# Reshaping a minibinder against a Phytoplasma DUF2963 protein

Our target was a DUF2963 domain-containing protein from Phytoplasma. The site spread across its β-strands and neighbouring loops, where aromatic and aliphatic side chains lay among charged and polar ones.

The target sequence: MDVIQEKIYNMDGNIDHILDYDSKTNKKIKLTAFNGDEKCVWYIIEYDLQTANKMKHTVFENDRNILDIKEYDPHTQKLIKKISFAEDKSNILYMYEYDAKRGNVIKETHHNSKNGKVEYVLECDPQTQNKIKHTKYFPNGNIDYINK

The starting minibinder, 94 residues long: NDDDLSPEELKKKDEELVKKYEKIRDETLKKLIELLKSGKFNKRNLRRLRREYLRRASDAGLGEHLAFKRAPGVHYEMERVFKEALKLIEERDR

The two are predicted to dock like this:
């Protein structure tokens, strides 16, 4: 795949963002945005080649740490997954999964920010938005309880 | 899709995003002032506030919208505030 880049500069003469295009279709495939001085990436958006809709949005705190990741269904344009990271050791803090049709949450997974282990999972009915299952875990990974 | 919008539709969308940015900015600045007043103005709390700001700005779509493409320096305002706040902490703690 041959890529064409367009660099967009801010008023200070630094790169604000870079757009990557597929050279054959001229559609956007990637946007990289920077934090003012072009040294640190702020976020990256990746696009679906067929629909040109965004598919993935990664936000960085700095060069070493991801803040969150969002994934989208390129046909419905709905958010289908969100992963947020804790401040230490890039552990996951939580993950949300969504129904692509309605955009409603269907599952939440919550983690202990210090060790990265799952603490609890909530499952939801995407039509009613009612919580239908709550699973709590002990630190050893065994189930503590399930509430329906 | 932004590419399909009329100039008037783009201007309205830009104005709405500027309002969202200004709200996020003002609320973040208020929290920064609270840190300064409370004695909790330190590197860890500044980092936590900046992480909150980045998350909110991302959720609002500030970096991906045409308004920021046409005025690419706007999102740097808060980053400069955070950089200056860090300098103050480092000077105090020297």
């Amino acid at each position: 795949m041959d890529v064409i880049q367009e660099k967009i500069y801010n008023m200070d003469g630094n790169i604000d963002h870079i757009l990557d295009y597929d050279s054959k279709t001229n559609k956007k495939i990637k946007l990289t945005a920077f934090n003012g001085d072009e040294k640190c990436v702020w976020y990256i958006i990746e696009y679906d080649l067929q629909t040109a809709n965004k598919m993935k949005h990664t936000v960085f705190e700095n060069d070493r740490n991801i803040l969150d990741i969002k994934e989208y269904d390129p046909h419905t344009q709905k958010l289908i997954k969100k992963i947020s990271f804790a401040e230490d050791k890039s552990n996951i803090l939580y993950m949300y999964e969504y129904d692509a049709k309605r955009g409603n949450v269907i599952k939440e997974t919550h983690h202990n920010s210090k060790n990265g282990k799952v603490e609890y999972v909530l499952e939801c009915d995407p039509q009613t938005q009612n919580k239908i299952k709550h699973t709590k875990y002990f630190p050893n990974g065994n189930i503590d309880y399930i509430n329906k | 899709n932004d590419d399909d919008l009329s100039p008037e539709e783009l201007k309205k969308k830009d104005e709405e995003l500027v309002k969202k940015y200004e709200k996020i900015r003002d609320e973040t600045l208020k929290k920064l002032i609270e840190l300064l007043k409370s004695g909790k103005f330190n590197k860890r709390n500044l980092r936590r506030l900046r992480r909150e700001y980045l998350r909110r700005a991302s959720d609002a779509g500030l970096g991906e919208h045409l308004a920021f493409k046409r005025a690419p320096g706007v999102h740097y305002e808060m980053e400069r505030v955070f950089k200056e706040a860090l300098k103050l902490i480092e000077e105090r703690d020297r």

Every structure and binding outcome here came from a predictive model, and none was measured at the bench.

Let's get our bearings. The binder's second helix presented several arginines to the region around target Glu61, Leu67 and Glu87. The following loop passed target Tyr43, and the third helix reached target Asp16, Asn35 and Trp42. Each candidate was made from the current lead and judged against it.

## 1. p.Leu54Phe and p.Ala57Ser

We began with two swaps in the second helix, p.Leu54Phe and p.Ala57Ser, and the candidate ranked lower than the start. Both original residues had rested against target Trp42. Phenylalanine kept that contact and added target Leu67, while the more polar serine found no lasting partner. Either swap could have been responsible, and neither was kept.

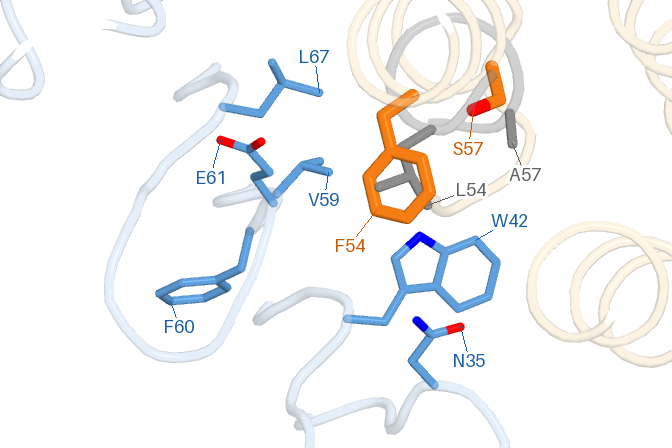
The swaps p.Leu54Phe and p.Ala57Ser near target Trp42 and Leu67, with old side chains gray, new ones orange and target residues blue. Throughout, dashed lines are the polar contacts of just the one model drawn; the discussion ignores those that don't recur across predictions.

## 2. p.Arg50Leu and p.Arg55Lys

In the same helix, p.Arg50Leu with p.Arg55Lys was predicted to be severely damaging. Binder Arg50 had hydrogen-bonded to the backbone of target Glu61, and Arg55 to that of target Phe85 while leaning on Leu67. The model could not place this candidate reliably, which left no new contacts to interpret. We stayed with the starting design.

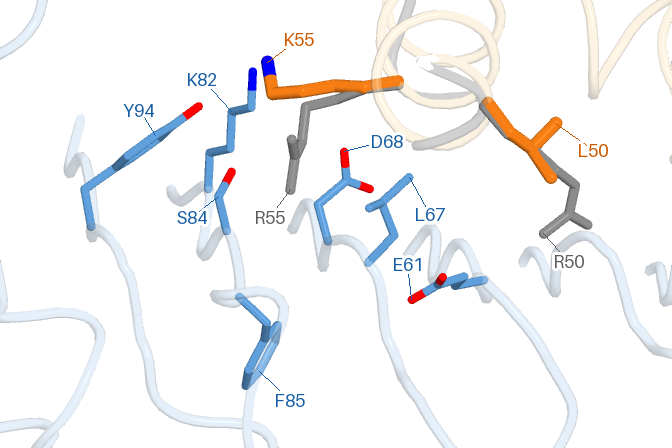
The swaps p.Arg50Leu and p.Arg55Lys, overlaid on the earlier pose beside target Glu61, Leu67 and Phe85.

## 3. p.Pro72Arg

Over in the third helix, p.Pro72Arg scored above the start and gave us a new lead. Proline had nestled against target Asn10 and Asp16; arginine formed a salt bridge with Asp16 and a hydrogen bond to target Tyr43. Its reach and charge plausibly helped, although other contacts changed too, including a new salt bridge from binder Asp3 to target Lys28.

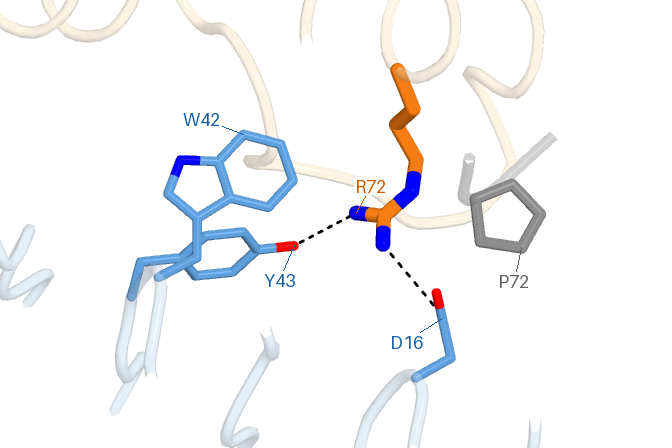
The swap p.Pro72Arg near target Asp16, Trp42 and Tyr43, with the old binder overlaid on the new pose.

## 4. p.His75Phe

One turn along, p.His75Phe made the design less likely to bind, by the model, and was dropped. Histidine had touched target Trp42 while hydrogen-bonding to target Asn35. Phenylalanine touched both but could not supply that bond, suggesting that this spot suited a ring with polar atoms.

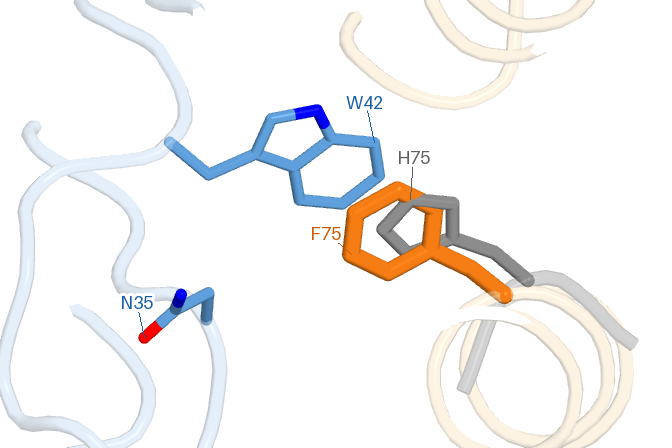
The swap p.His75Phe beside target Asn35 and Trp42.

## 5. p.Glu79Ala

The candidate carrying p.Glu79Ala, also in the third helix, ranked far lower than the current lead. Glutamate had hydrogen-bonded to target Asn35, whereas alanine held no consistent contact. The whole binder shifted, and among the losses were its links from Asp3 to target Lys28 and from Arg55 to the backbone of target Phe85. That rearrangement may have mattered more than the single missing bond. Glutamate stayed.

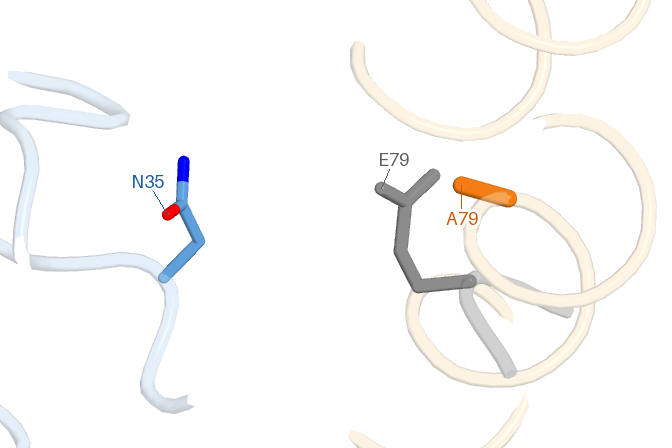
The swap p.Glu79Ala opposite target Asn35.

## 6. p.Arg47Gln

Back in the second helix, p.Arg47Gln was predicted to be damaging and was set aside. Arginine had made a salt bridge with target Glu61 and a hydrogen bond to the backbone of target Glu87. Shorter, neutral glutamine sustained neither, so this acidic patch seemed to call for length, positive charge or both.

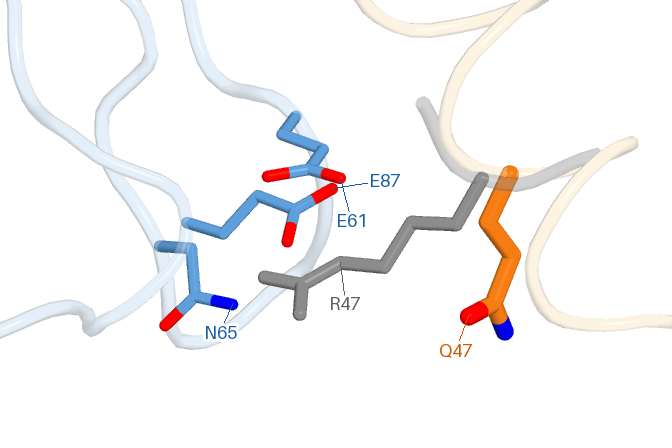
The swap p.Arg47Gln near target Glu61, Asn65 and Glu87.

## 7. p.Ala57Ile

With p.Ala57Ile, late in the second helix, the candidate ranked higher and became the current lead. Alanine had by then lost steady contact with the target, and isoleucine only grazed target Trp42, hardly a full explanation. However, binder Leu62 gained contacts with target Tyr43 and His57, and binder Leu66 traded target Leu31 for Ile8. Perhaps the added bulk helped by repositioning the adjacent loop.

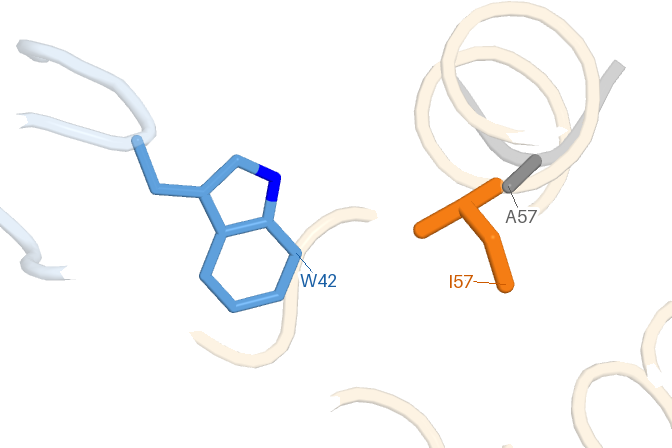
The swap p.Ala57Ile beside target Trp42.

## 8. p.Arg55Phe and p.Gly63Pro

Together, p.Arg55Phe in the second helix and p.Gly63Pro in the loop were predicted to be advantageous, and both were carried forward. Phenylalanine gave up arginine's hydrogen bond to the backbone of target Phe85, but stayed against target Leu67 and reached Ser84. Proline preserved glycine's backbone hydrogen bond to target Tyr43 and added packing against that residue and Trp42.

Proline restricts a loop and often sits well on aromatic rings, while phenylalanine suits a leucine neighbour. Both were plausible contributors, but neither was tested alone.

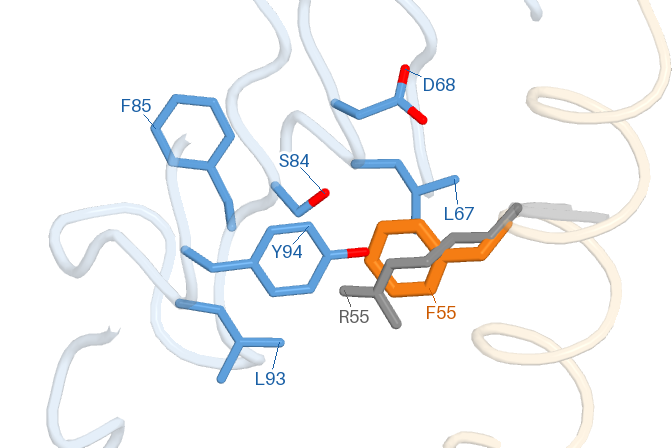
The swap p.Arg55Phe near target Leu67, Ser84 and Phe85.

## 9. p.Glu79Ala

On this updated lead, p.Glu79Ala came up again and was predicted to be tolerated, with no gain to carry forward. Alanine once more lost the hydrogen bond to target Asn35. Notice how much the background mattered: the same swap had been very costly before. The intervening changes may have made the pose less dependent on that bond.

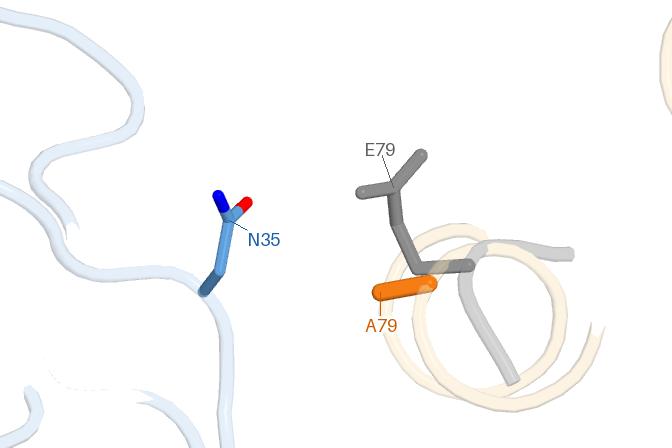
The swap p.Glu79Ala with target Asn35.

## 10. p.Ile57Leu and p.Leu66Pro

Pairing p.Ile57Leu in the second helix with p.Leu66Pro in the loop left the ranking about level, and the current lead stood. Leucine brushed target Trp42 as lightly as isoleucine had, and proline took over the contacts with target Ile8 and His17. One nonpolar side chain apparently stood in for another at each position.

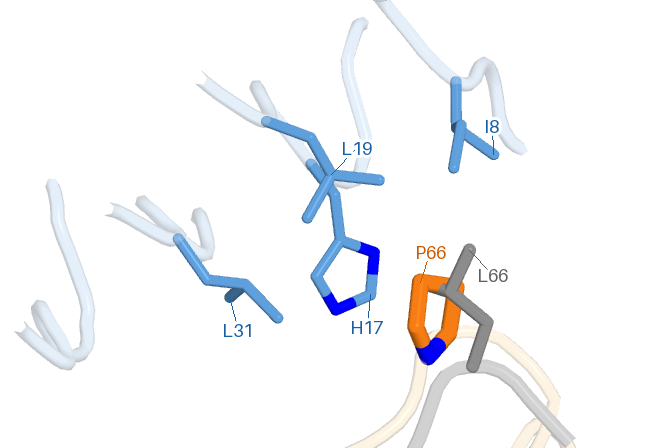
The swap p.Leu66Pro among target Ile8, His17, Leu19 and Leu31.

## 11. p.Arg48Lys

The second-helix swap p.Arg48Lys scored neither clearly above nor below the current lead and was not adopted. Arginine had formed a salt bridge with target Glu87, which lysine scarcely reached. That bridge looked dispensable, possibly because binder Arg47 and Arg51 also engaged the same glutamate.

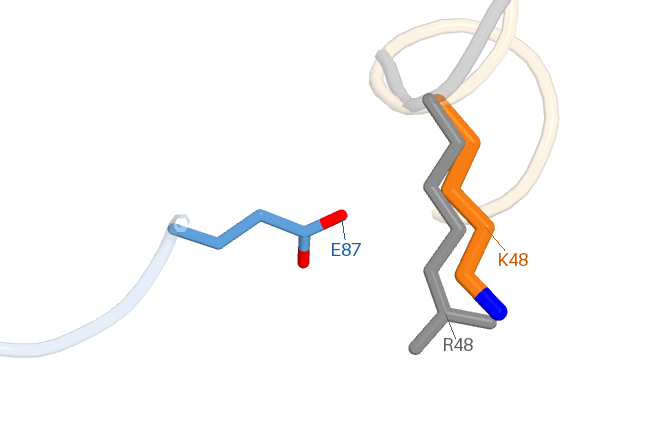
The swap p.Arg48Lys next to target Glu87.

## 12. p.Arg72Tyr

In the third helix, p.Arg72Tyr left the design about as likely to bind, by the model. In the current lead, this arginine no longer bridged to target Asp16 and simply lay against target His17. Tyrosine added hydrogen bonds to target His17 and Tyr43 and contact with Trp42, but binder Pro63 lost its own contact with that tryptophan. Gains and losses may have cancelled, and arginine remained.

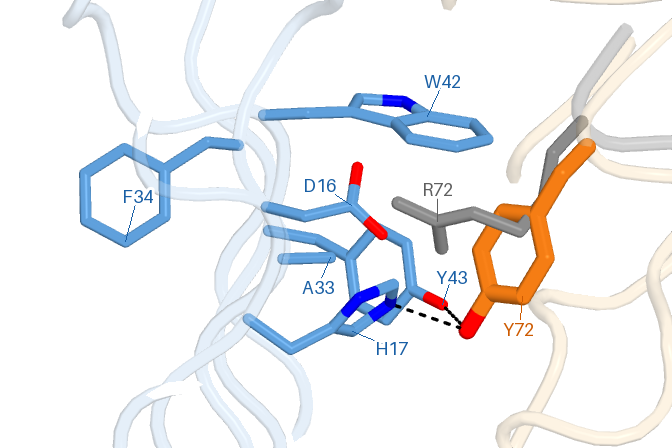
The swap p.Arg72Tyr near target Asp16, His17, Trp42 and Tyr43.

## 13. p.Leu66Gln and p.Tyr76Gln

Two glutamines, from p.Leu66Gln and p.Tyr76Gln, were predicted to be tolerated but did not displace the current lead. In the loop, Gln66 kept target His17, exchanged Ile8 for Leu19 and hydrogen-bonded to Lys28. In the third helix, Gln76 reproduced tyrosine's hydrogen bond to target Asp16 and added one to the backbone of target Phe34. In this pairing, at least, the aromatic ring seemed unnecessary.

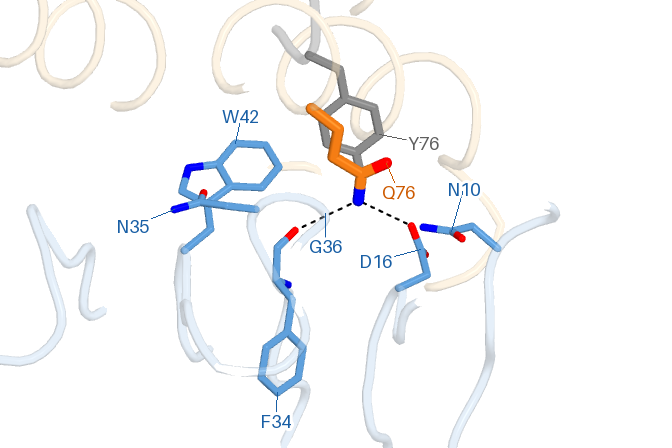
The swap p.Tyr76Gln beside target Asp16, Phe34, Asn35 and Gly36.

## 14. p.Leu54Ala and p.Glu64Leu

A candidate combining p.Leu54Ala in the second helix with p.Glu64Leu in the loop scored below the current lead and was discarded. Alanine still touched target Leu67 but no longer reached Glu61. The new leucine lay against target Ile45 and His57, without glutamate's salt bridge to target Lys54 or its hydrogen bond to His57. Reduced packing, lost polar bonds or both could have accounted for the drop.

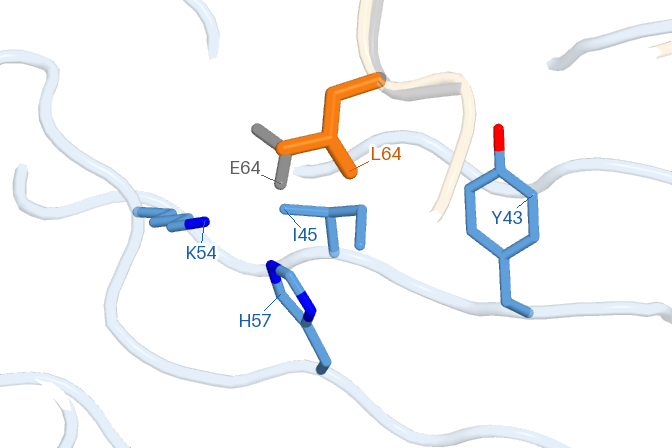
The swap p.Glu64Leu among target Tyr43, Ile45, Lys54 and His57.

## 15. p.Arg51Met and p.His75Phe

With p.Arg51Met in the second helix and p.His75Phe in the third, the design ranked lower, and the current lead held. Methionine retained arginine's packing against target Glu61, Leu67 and Glu87, but forfeited the Glu61 salt bridge and the bond to the backbone of target Phe85. Phenylalanine again lacked the hydrogen bond to target Asn35. Since p.His75Phe had already ranked lower alone, methionine's share remained uncertain.

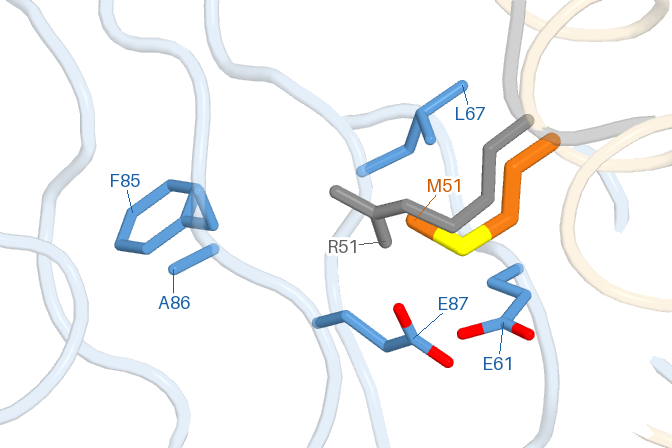
The swap p.Arg51Met near target Glu61, Leu67, Phe85 and Glu87.

## What the predictions favored

The overall best was candidate 8, carrying p.Arg55Phe, p.Ala57Ile, p.Gly63Pro and p.Pro72Arg. It ranked far higher than the start, and its interface was predicted with confidence.

Its sequence: NDDDLSPEELKKKDEELVKKYEKIRDETLKKLIELLKSGKFNKRNLRRLRREYLFRISDAGLPEHLAFKRARGVHYEMERVFKEALKLIEERDR

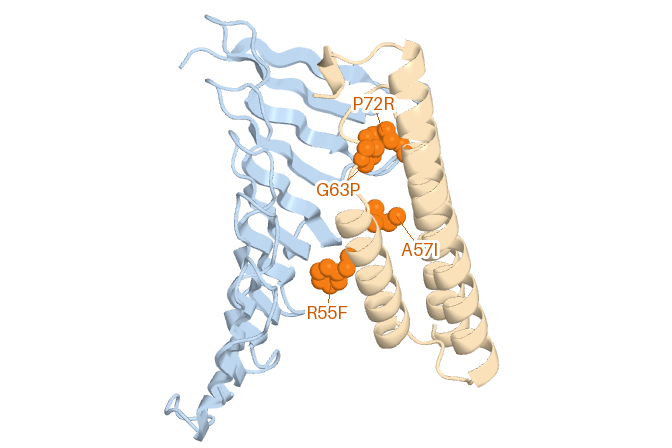
The whole final complex, with the target pale blue, the binder pale orange and side chains that differ from the start as orange spheres.

So what did this target want? At target Glu61 and Glu87, the predictions favored long, positive side chains, most clearly binder Arg47. Binder Arg50 and Arg51 also bonded in this region, though neither was tested alone, and position 48 accepted lysine.

Across target Leu67, Trp42 and Tyr43, they favored a nonpolar surface built from binder Leu54, Phe55, Leu62 and Pro63, with a bulky aliphatic residue at 57. Polar partners bordered it: binder Asp59 met target Lys70 and Lys82, Glu64 met target Lys54, and His75 met target Asn35. Binder position 72 preferred arginine to proline and later accepted tyrosine. Position 66 was permissive, and both residues tried at 76 hydrogen-bonded to target Asp16.

The predictions argued against glutamine at binder position 47, phenylalanine at 75, and the paired swaps that replaced Leu54 or Arg50. They also favored keeping Glu79 as a partner for target Asn35 unless its removal had been checked in the very design at hand.